The binder covered a patch of mostly loop, flanked by a helix and neighboring strands, on a GIY-YIG domain-containing protein from Bradyrhizobium. The binder was a nanobody of 112 residues, numbered here sequentially along the chain. All structures and binding effects described here were computed, not measured in a laboratory.

Target sequence: MRGEPKAVKAKFGQLIRSPMVQFPNAGERLDVPRLQGVYIIYDPKGRVAHVGRTVRGKRGLHQRLSNHMQGKSSFVAKALDGKGSVLRGRYKYRFIEIKGNRLRAFLEAFAIGQLCPDHIGDGALLSE

Starting nanobody: EVQLVESGGGLVQAGGSLRLSCVASGIIISLNLMAWYRQPPGNERDWVATIHRKRLTYADSVKGRFTVSRDNAKNTLYLQMNSLEPEDTATYYCWDNKNKIWGQGTLVTVSS

Modelled complex:
């Protein structure tokens, strides 16, 4: 199917209009689907800090956002001095579920270009 | 079957207040990420506020004026709107993010 640019644009619209959710406070659980998807992280001022996607792993969005909070990501290493706990109660996120790996990769790349997040790595467009 | 039914919209003067309600059935509202959206005439639906567990977030345009709350016993979500401005004129929708379900909407018109 060659309708991919249109599908990517439609999913981007869904992503940027999805509900904004605060990262859990200290001691609270992260409550997001264990499904595959694409997400945006916002700093406390509402600026886009990071765009990412899930790649593998059965716990999907839950695993990726948990890794950020635990300091186990390039984003947290570079942008937050490894202190994933800074996300809690202060940063916010948006996400959508996207089953197809190819569409997730294109959506992440499109969203990075559209939103110009503060954190960009050499491989950010293709994987995390 | 999941249903969301909004009510409480109407005509109000600028500076006034309204409280919107969203009665849910087929879900337990306290377990889901719930949100309010609004659709100004001729525009897309815009996110207004989220309630998820005890965490609340608001769009910058409504922060300080609007408050989301929930009555778990009545399975009802509320949007208290204070200091209304003409730019708040829209159809307001309740959204269940888990099931991807909208309510029918309730119209709020703010006159100057």
């Amino acid at each position: 199917m060659r309708g991919e640019p249109k599908a990517v644009k439609a999913k981007f619209g869904q992503l940027i209009r999805s509900p904004m959710v605060q990262f859990p406070n200290a001691g609270e659980r992260l409550d997001v689907p264990r499904l595959q998807g694409v997400y945006i992280i916002y700093d406390p001022k509402g600026r886009v800090a990071h765009v990412g996607r899930t790649v593998r792993g059965k716990r999907g969005l839950h695993q990726r956002l948990s890794n950020h909070m635990q300091g186990k990501s390039s984003f947290v290493a570079k942008a937050l001095d490894g202190k994933g706990s800074v996300l809690r109660g202060r940063y916010k996120y948006r996400f959508i579920e996207i089953k197809g790996n190819r569409l997730r990769a294109f959506l992440e790349a499109f969203a990075i270009g559209q939103l110009c997040p503060d954190h960009i790595g050499d491989g950010a467009l293709l994987s995390e | 079957e999941v249903q969301l039914v909004e009510s409480g919209g109407g005509l109000v003067q600028a500076g006034g207040s309204l409280r919107l309600s969203c009665v849910a059935s087929g879900i337990i509202i306290s377990l889901n990420l719930m949100a309010w959206y609004r659709q100004p005439p001729g525009n897309e639906r815009d996110w207004v506020a989220t309630i998820h567990r005890k965490r609340l977030t608001y769009a910058d345009s409504v922060k300080g004026r609007f408050t989301v709350s929930r009555d778990n016993a009545k399975n009802t979500l509320y949007l208290q709107m204070n200091s209304l401005e003409p730019e708040d004129t829209a159809t307001y929708y309740c959204w269940d993010n888990k099931n991807k379900i909208w309510g029918q909407g309730t119209l709020v018109t703010v006159s100057s």

The nanobody's Leu33 and Ala35 in CDR1, Thr50 in CDR2, Asn97 in CDR3 and framework Trp47 gathered around the target's Pro19. Farther along, CDR2 followed the target's Met20 to Gln22 and reached its acidic Glu28 and Asp31. Each mutant was built from, and compared with, the best design so far, called the working design.

The mutant with serine in place of Ala35 showed greatly reduced predicted binding. The alanine's methyl group had rested against the target's Pro19, and with serine no reliable binding pose emerged. A hydroxyl pressed against a proline ring may lose water without finding a hydrogen-bond partner.

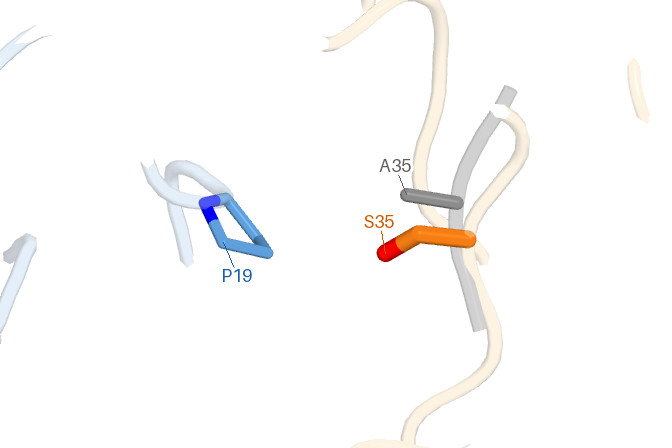
Serine in place of Ala35 beside the target's Pro19, with the old side chain gray, the new one orange and target residues blue. Only one of the repeated predictions is pictured each time, with dashes for its possible hydrogen bonds; the discussion ignores those that don't recur across predictions.

Computed against the working design, aspartate in place of Ala35 was strongly negative for binding. Again the complex could not be modelled with confidence. Burying a charge usually costs even more than burying a hydroxyl, and both results suggested a need for a nonpolar group here.

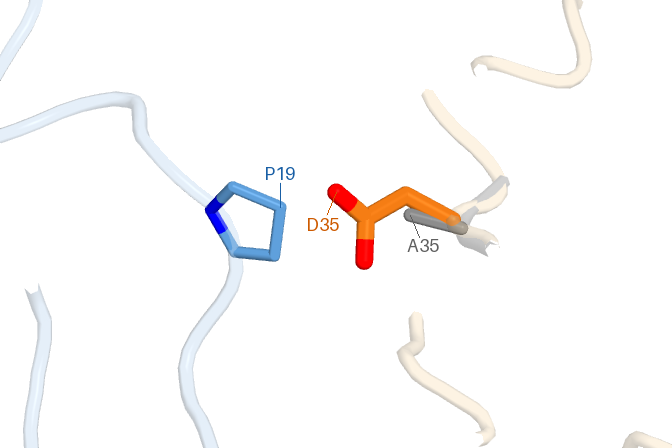
Aspartate in place of Ala35, laid onto the earlier pose near the target's Pro19.

Phenylalanine in place of Arg55, in CDR2, was predicted to weaken binding sharply. The arginine had hydrogen-bonded to the backbone of the target's Gln22, lain against Gln22 and Pro24, and formed a salt bridge with Glu28. The mutant had no dependable pose, perhaps because a rigid, hydrophobic ring suited this polar stretch poorly.

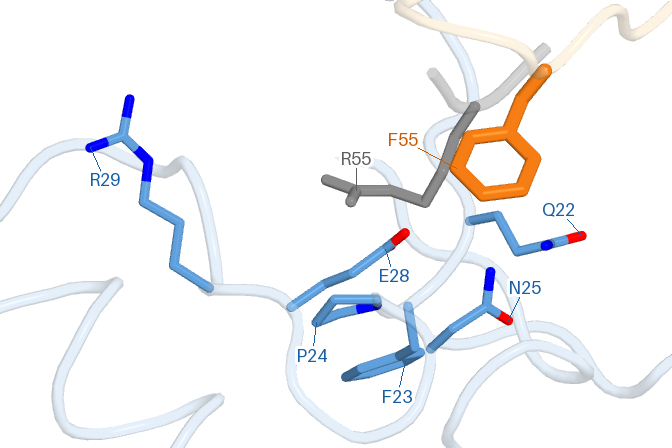
Phenylalanine in place of Arg55, with the target's Gln22, Pro24 and Glu28.

The mutant with leucines in place of both Arg53 and Arg55 showed much poorer predicted binding, and its placement was uncertain. Arg53, also in CDR2, had paired with the target's Asp31 while sitting near the like-charged Arg29. Two salt-bridging residues gave way to greasy ones at once, so neither replacement could be blamed individually.

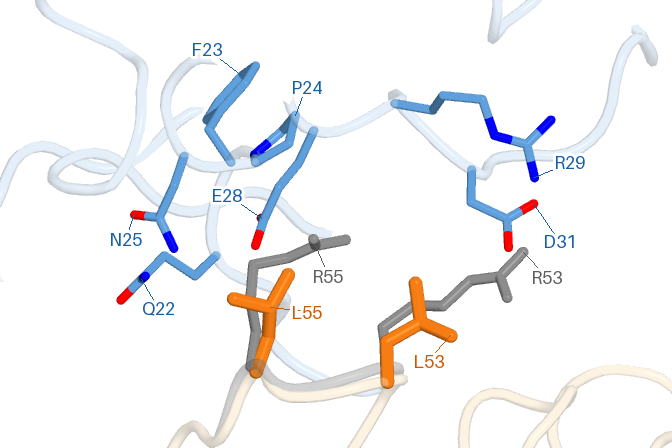
Leucines in place of Arg53 and Arg55, laid onto the earlier pose near the target's Gln22, Glu28, Arg29 and Asp31.

Valine in place of Thr57, in CDR2, was a predicted improvement. The threonine had hydrogen-bonded to the backbone of the target's Met20 and nestled against Met20, Val21, Gln22 and Lys92. Valine, nearly the same shape with a methyl for the hydroxyl, gave up the bond but kept all that packing. The site apparently valued nonpolar fit more, and Val57 entered the working design.

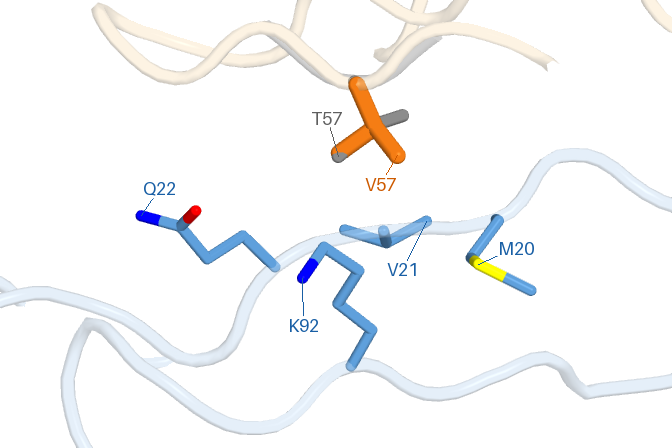
Valine in place of Thr57, among the target's Met20, Val21, Gln22 and Lys92.

The mutant with lysine in place of Leu56 and tyrosine in place of Val57 showed a steep fall in predicted binding and yielded no trustworthy pose. Leu56 had only grazed the target's Gln22, whereas Val57 was closely surrounded. Crowding by tyrosine was plausible, though the lysine could also have contributed.

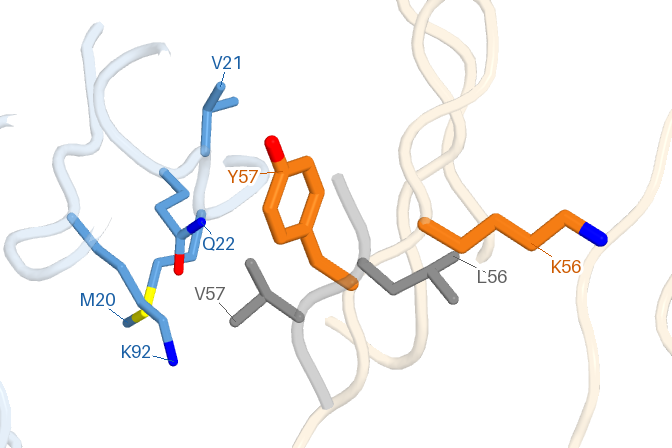
Lysine in place of Leu56 and tyrosine in place of Val57, near the target's Met20, Val21, Gln22 and Lys92.

Tryptophan in place of Leu33, together with methionine in place of Val57, computed as strongly negative for binding. Leu33 had leaned on the target's Pro19 and Val21, and Val57 had also touched Val21. No convincing pose remained, and either larger side chain might have obstructed the approach to that loop.

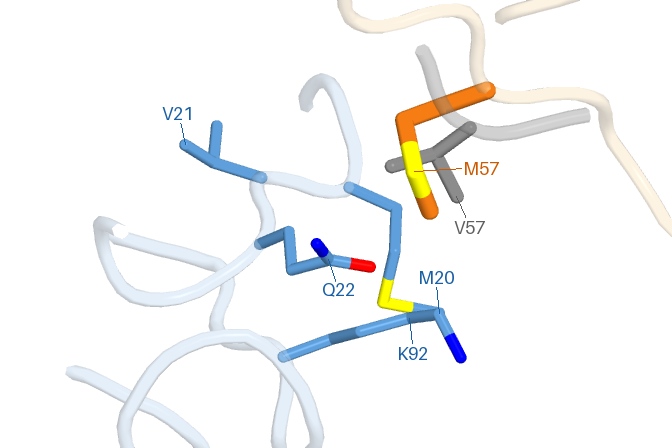
Methionine in place of Val57, with the target's Met20, Val21, Gln22 and Lys92.

Glutamine in place of Asn97 weakened predicted binding. The longer amide still met the target's Pro19, but the binder's Val57 lost touch with Val21, and framework Glu44 traded its salt bridge with the target's Arg17 for simple packing. One extra methylene may have nudged the whole binder, a reason to inspect contacts far from any replacement.

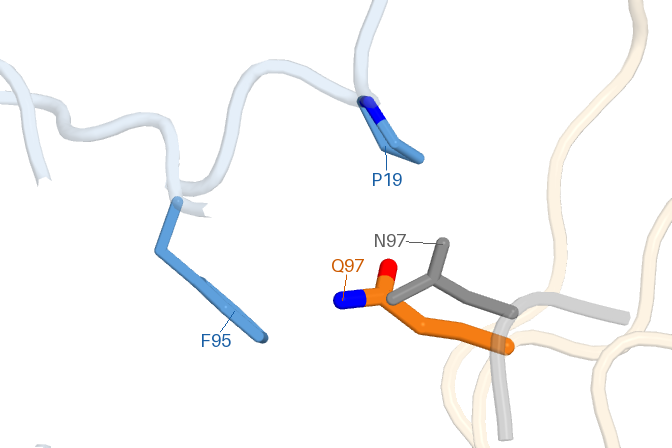
Glutamine in place of Asn97, near the target's Pro19 and Phe95.

The mutant with glutamine in place of Arg55 showed essentially unchanged predicted binding. Glutamine touched and hydrogen-bonded to the target's Gln22 but gave up the Pro24 contact and the Glu28 salt bridge. That bridge therefore seemed dispensable, and lost charge alone was unlikely to explain the phenylalanine result. The working design kept arginine.

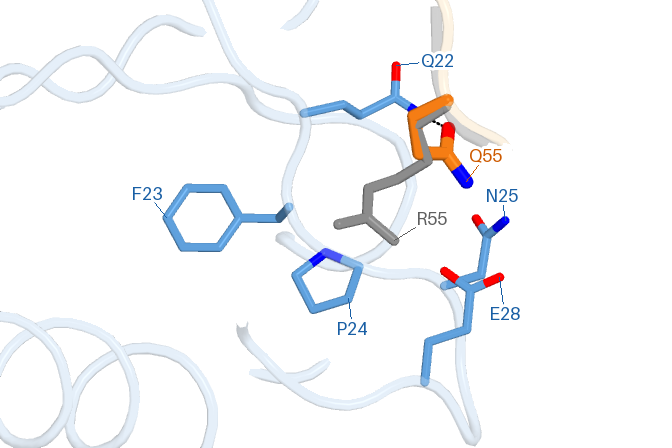
Glutamine in place of Arg55, with the target's Gln22, Pro24 and Glu28.

Asparagine in place of Leu33 was a major predicted setback, leaving no credible pose. Although similar to leucine in size, asparagine offered a polar amide to the target's Pro19 and Val21, which probably called for hydrocarbon.

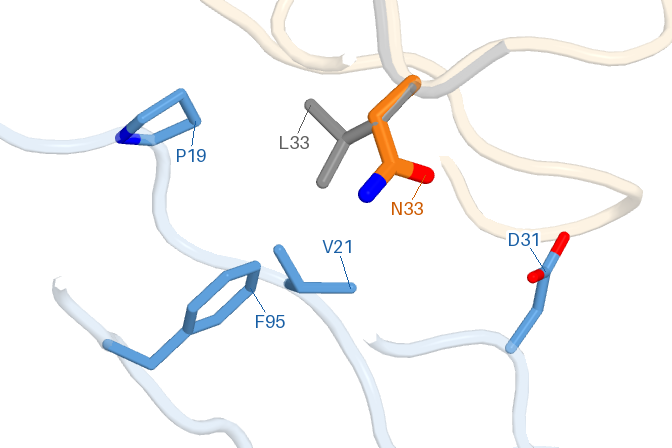
Asparagine in place of Leu33, laid onto the earlier pose near the target's Pro19, Val21, Asp31 and Phe95.

The mutant with tyrosine in place of Thr50 showed heavily reduced predicted binding. The threonine had hydrogen-bonded to the backbone of the target's Met20, and the mutant could not be positioned reliably. Tyrosine's hydroxyl sits beyond a bulky ring that probably found no room so close to the target's main chain.

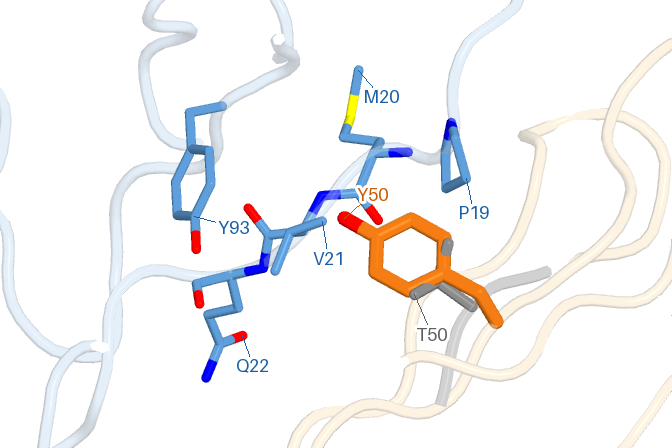
Tyrosine in place of Thr50, laid onto the earlier pose near the target's Pro19, Met20 and Val21.

Histidines in place of Asn32 and Asn97 computed as about flat for binding. Position 32, in CDR1, made no lasting target contact with either side chain. His97 kept the contact with the target's Pro19 and added Phe95, while the binder's Arg53 came near the like-charged Arg29. These effects may have offset each other, and the pair was not carried forward.

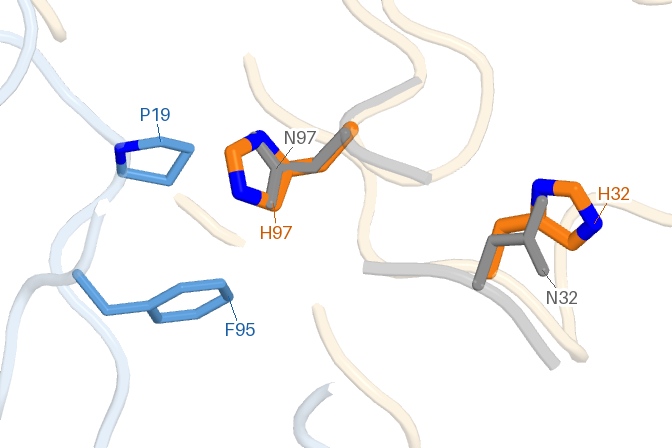
Histidines in place of Asn32 and Asn97, with the target's Pro19 and Phe95.

Phenylalanine in place of Leu33 greatly weakened predicted binding. The ring still touched the target's Pro19 and Val21, and the binder's Glu44 gained packing against Arg17. However, the binder's Arg53 lost its salt bridge with Asp31, and Asn97 left Pro19. The bulkier residue seemingly held its own contacts at the expense of others.

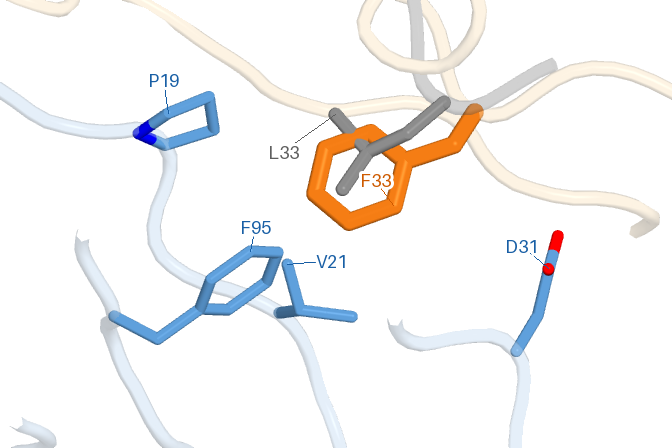
Phenylalanine in place of Leu33, among the target's Pro19, Val21, Asp31 and Phe95.

The mutant with alanine in place of Arg55 and lysine in place of Asn97 showed far poorer predicted binding. Ala55 retained only packing against the target's Gln22, and Lys97 abandoned Pro19 to hydrogen-bond with the backbone of Asp31. The binder's Leu33 and Ala35 also lost Pro19, while its Arg53 exchanged the Asp31 salt bridge for contacts with Glu28 and the Arg29 backbone. These gains, and Glu44 packing against the target's Arg17, apparently could not repay the loosened hold on the proline, whichever replacement caused it.

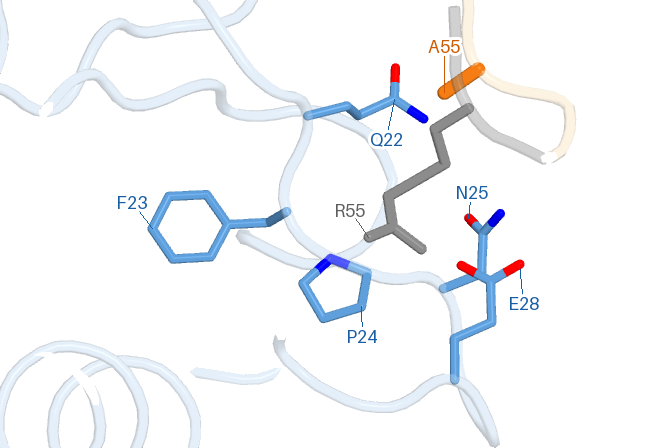
Alanine in place of Arg55, near the target's Gln22, Pro24 and Glu28.

Isoleucine in place of Leu33, with glycine in place of Arg55, was a predicted improvement. Ile33 kept the target's Val21 and reached Phe95 instead of Pro19, while Gly55 shed the arginine's bonds and merely brushed Gln22. The binder's Thr50 gained contact with Val21, and its Arg53 with Glu28. Different branching at 33, or less bulk and more flexibility at 55, may have let the loops settle. Neither was tested alone, and both joined the working design.

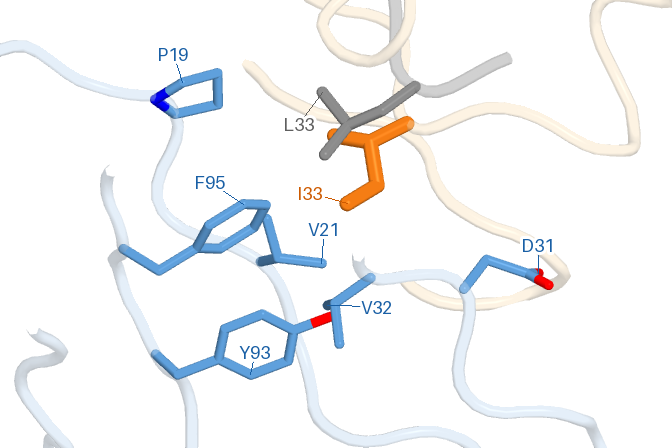
Isoleucine in place of Leu33, with the target's Pro19, Val21, Asp31 and Phe95.

The mutant with asparagine in place of Arg53 showed improved predicted binding. Asparagine stayed against the target's Glu28 and gave up the Asp31 salt bridge, but it removed the repulsion with Arg29 and hydrogen-bonded to that residue's backbone. The binder's His52 lost a hydrogen bond to Asp31, while the backbones of its Leu31 and Ile33 gained bonds to the target's Arg29 and Asp31, respectively. A short, neutral amide probably allowed a closer approach, and it was kept.

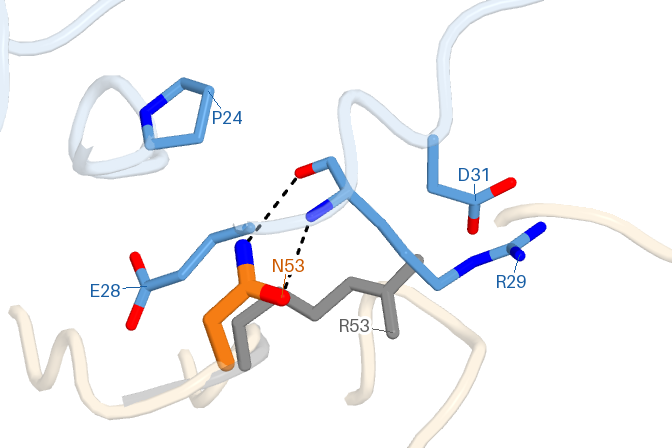
Asparagine in place of Arg53, with the target's Glu28, Arg29 and Asp31.

The best design overall thus carried Ile33, Asn53, Gly55 and Val57. Its predicted binding was far better than that of the starting nanobody, and its interface was modelled with confidence.

Final nanobody: EVQLVESGGGLVQAGGSLRLSCVASGIIISLNIMAWYRQPPGNERDWVATIHNKGLVYADSVKGRFTVSRDNAKNTLYLQMNSLEPEDTATYYCWDNKNKIWGQGTLVTVSS

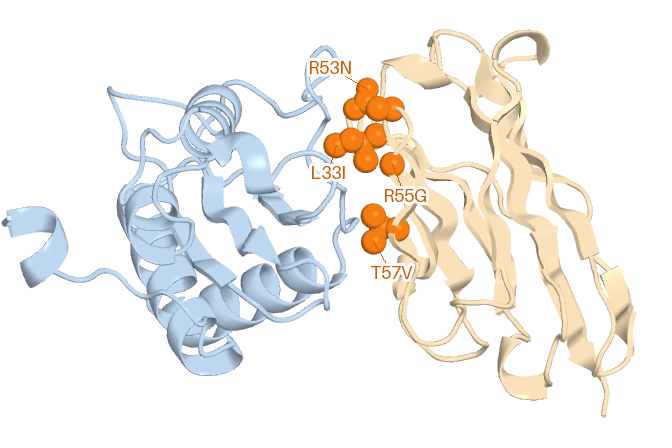
The final complex, with the target pale blue, the binder pale orange and the side chains that differ from the start as orange spheres.

The predictions favored a close, largely nonpolar fit around the target's Pro19, Met20 and Val21. On the binder, that meant alanine at 35, a branched aliphatic residue at 33, valine at 57, and threonine at 50 for its backbone hydrogen bond. Asn97 and framework Tyr37 and Trp47 completed the cover over Pro19, with Glu44 pairing with the target's Arg17. Along the target's Glu28 to Asp31, the predictions favored neutral asparagine at binder position 53 and backbone hydrogen bonds involving Leu31, Ile33 and His52. Position 55 tolerated glutamine and, alongside Ile33, glycine, so it needed no salt bridge. The choices to avoid were polar side chains at 33 and 35, aromatic rings at 33, 50 and 55, glutamine at 97 and, less certainly because they came with other replacements, lysine at 97 and larger residues at 57.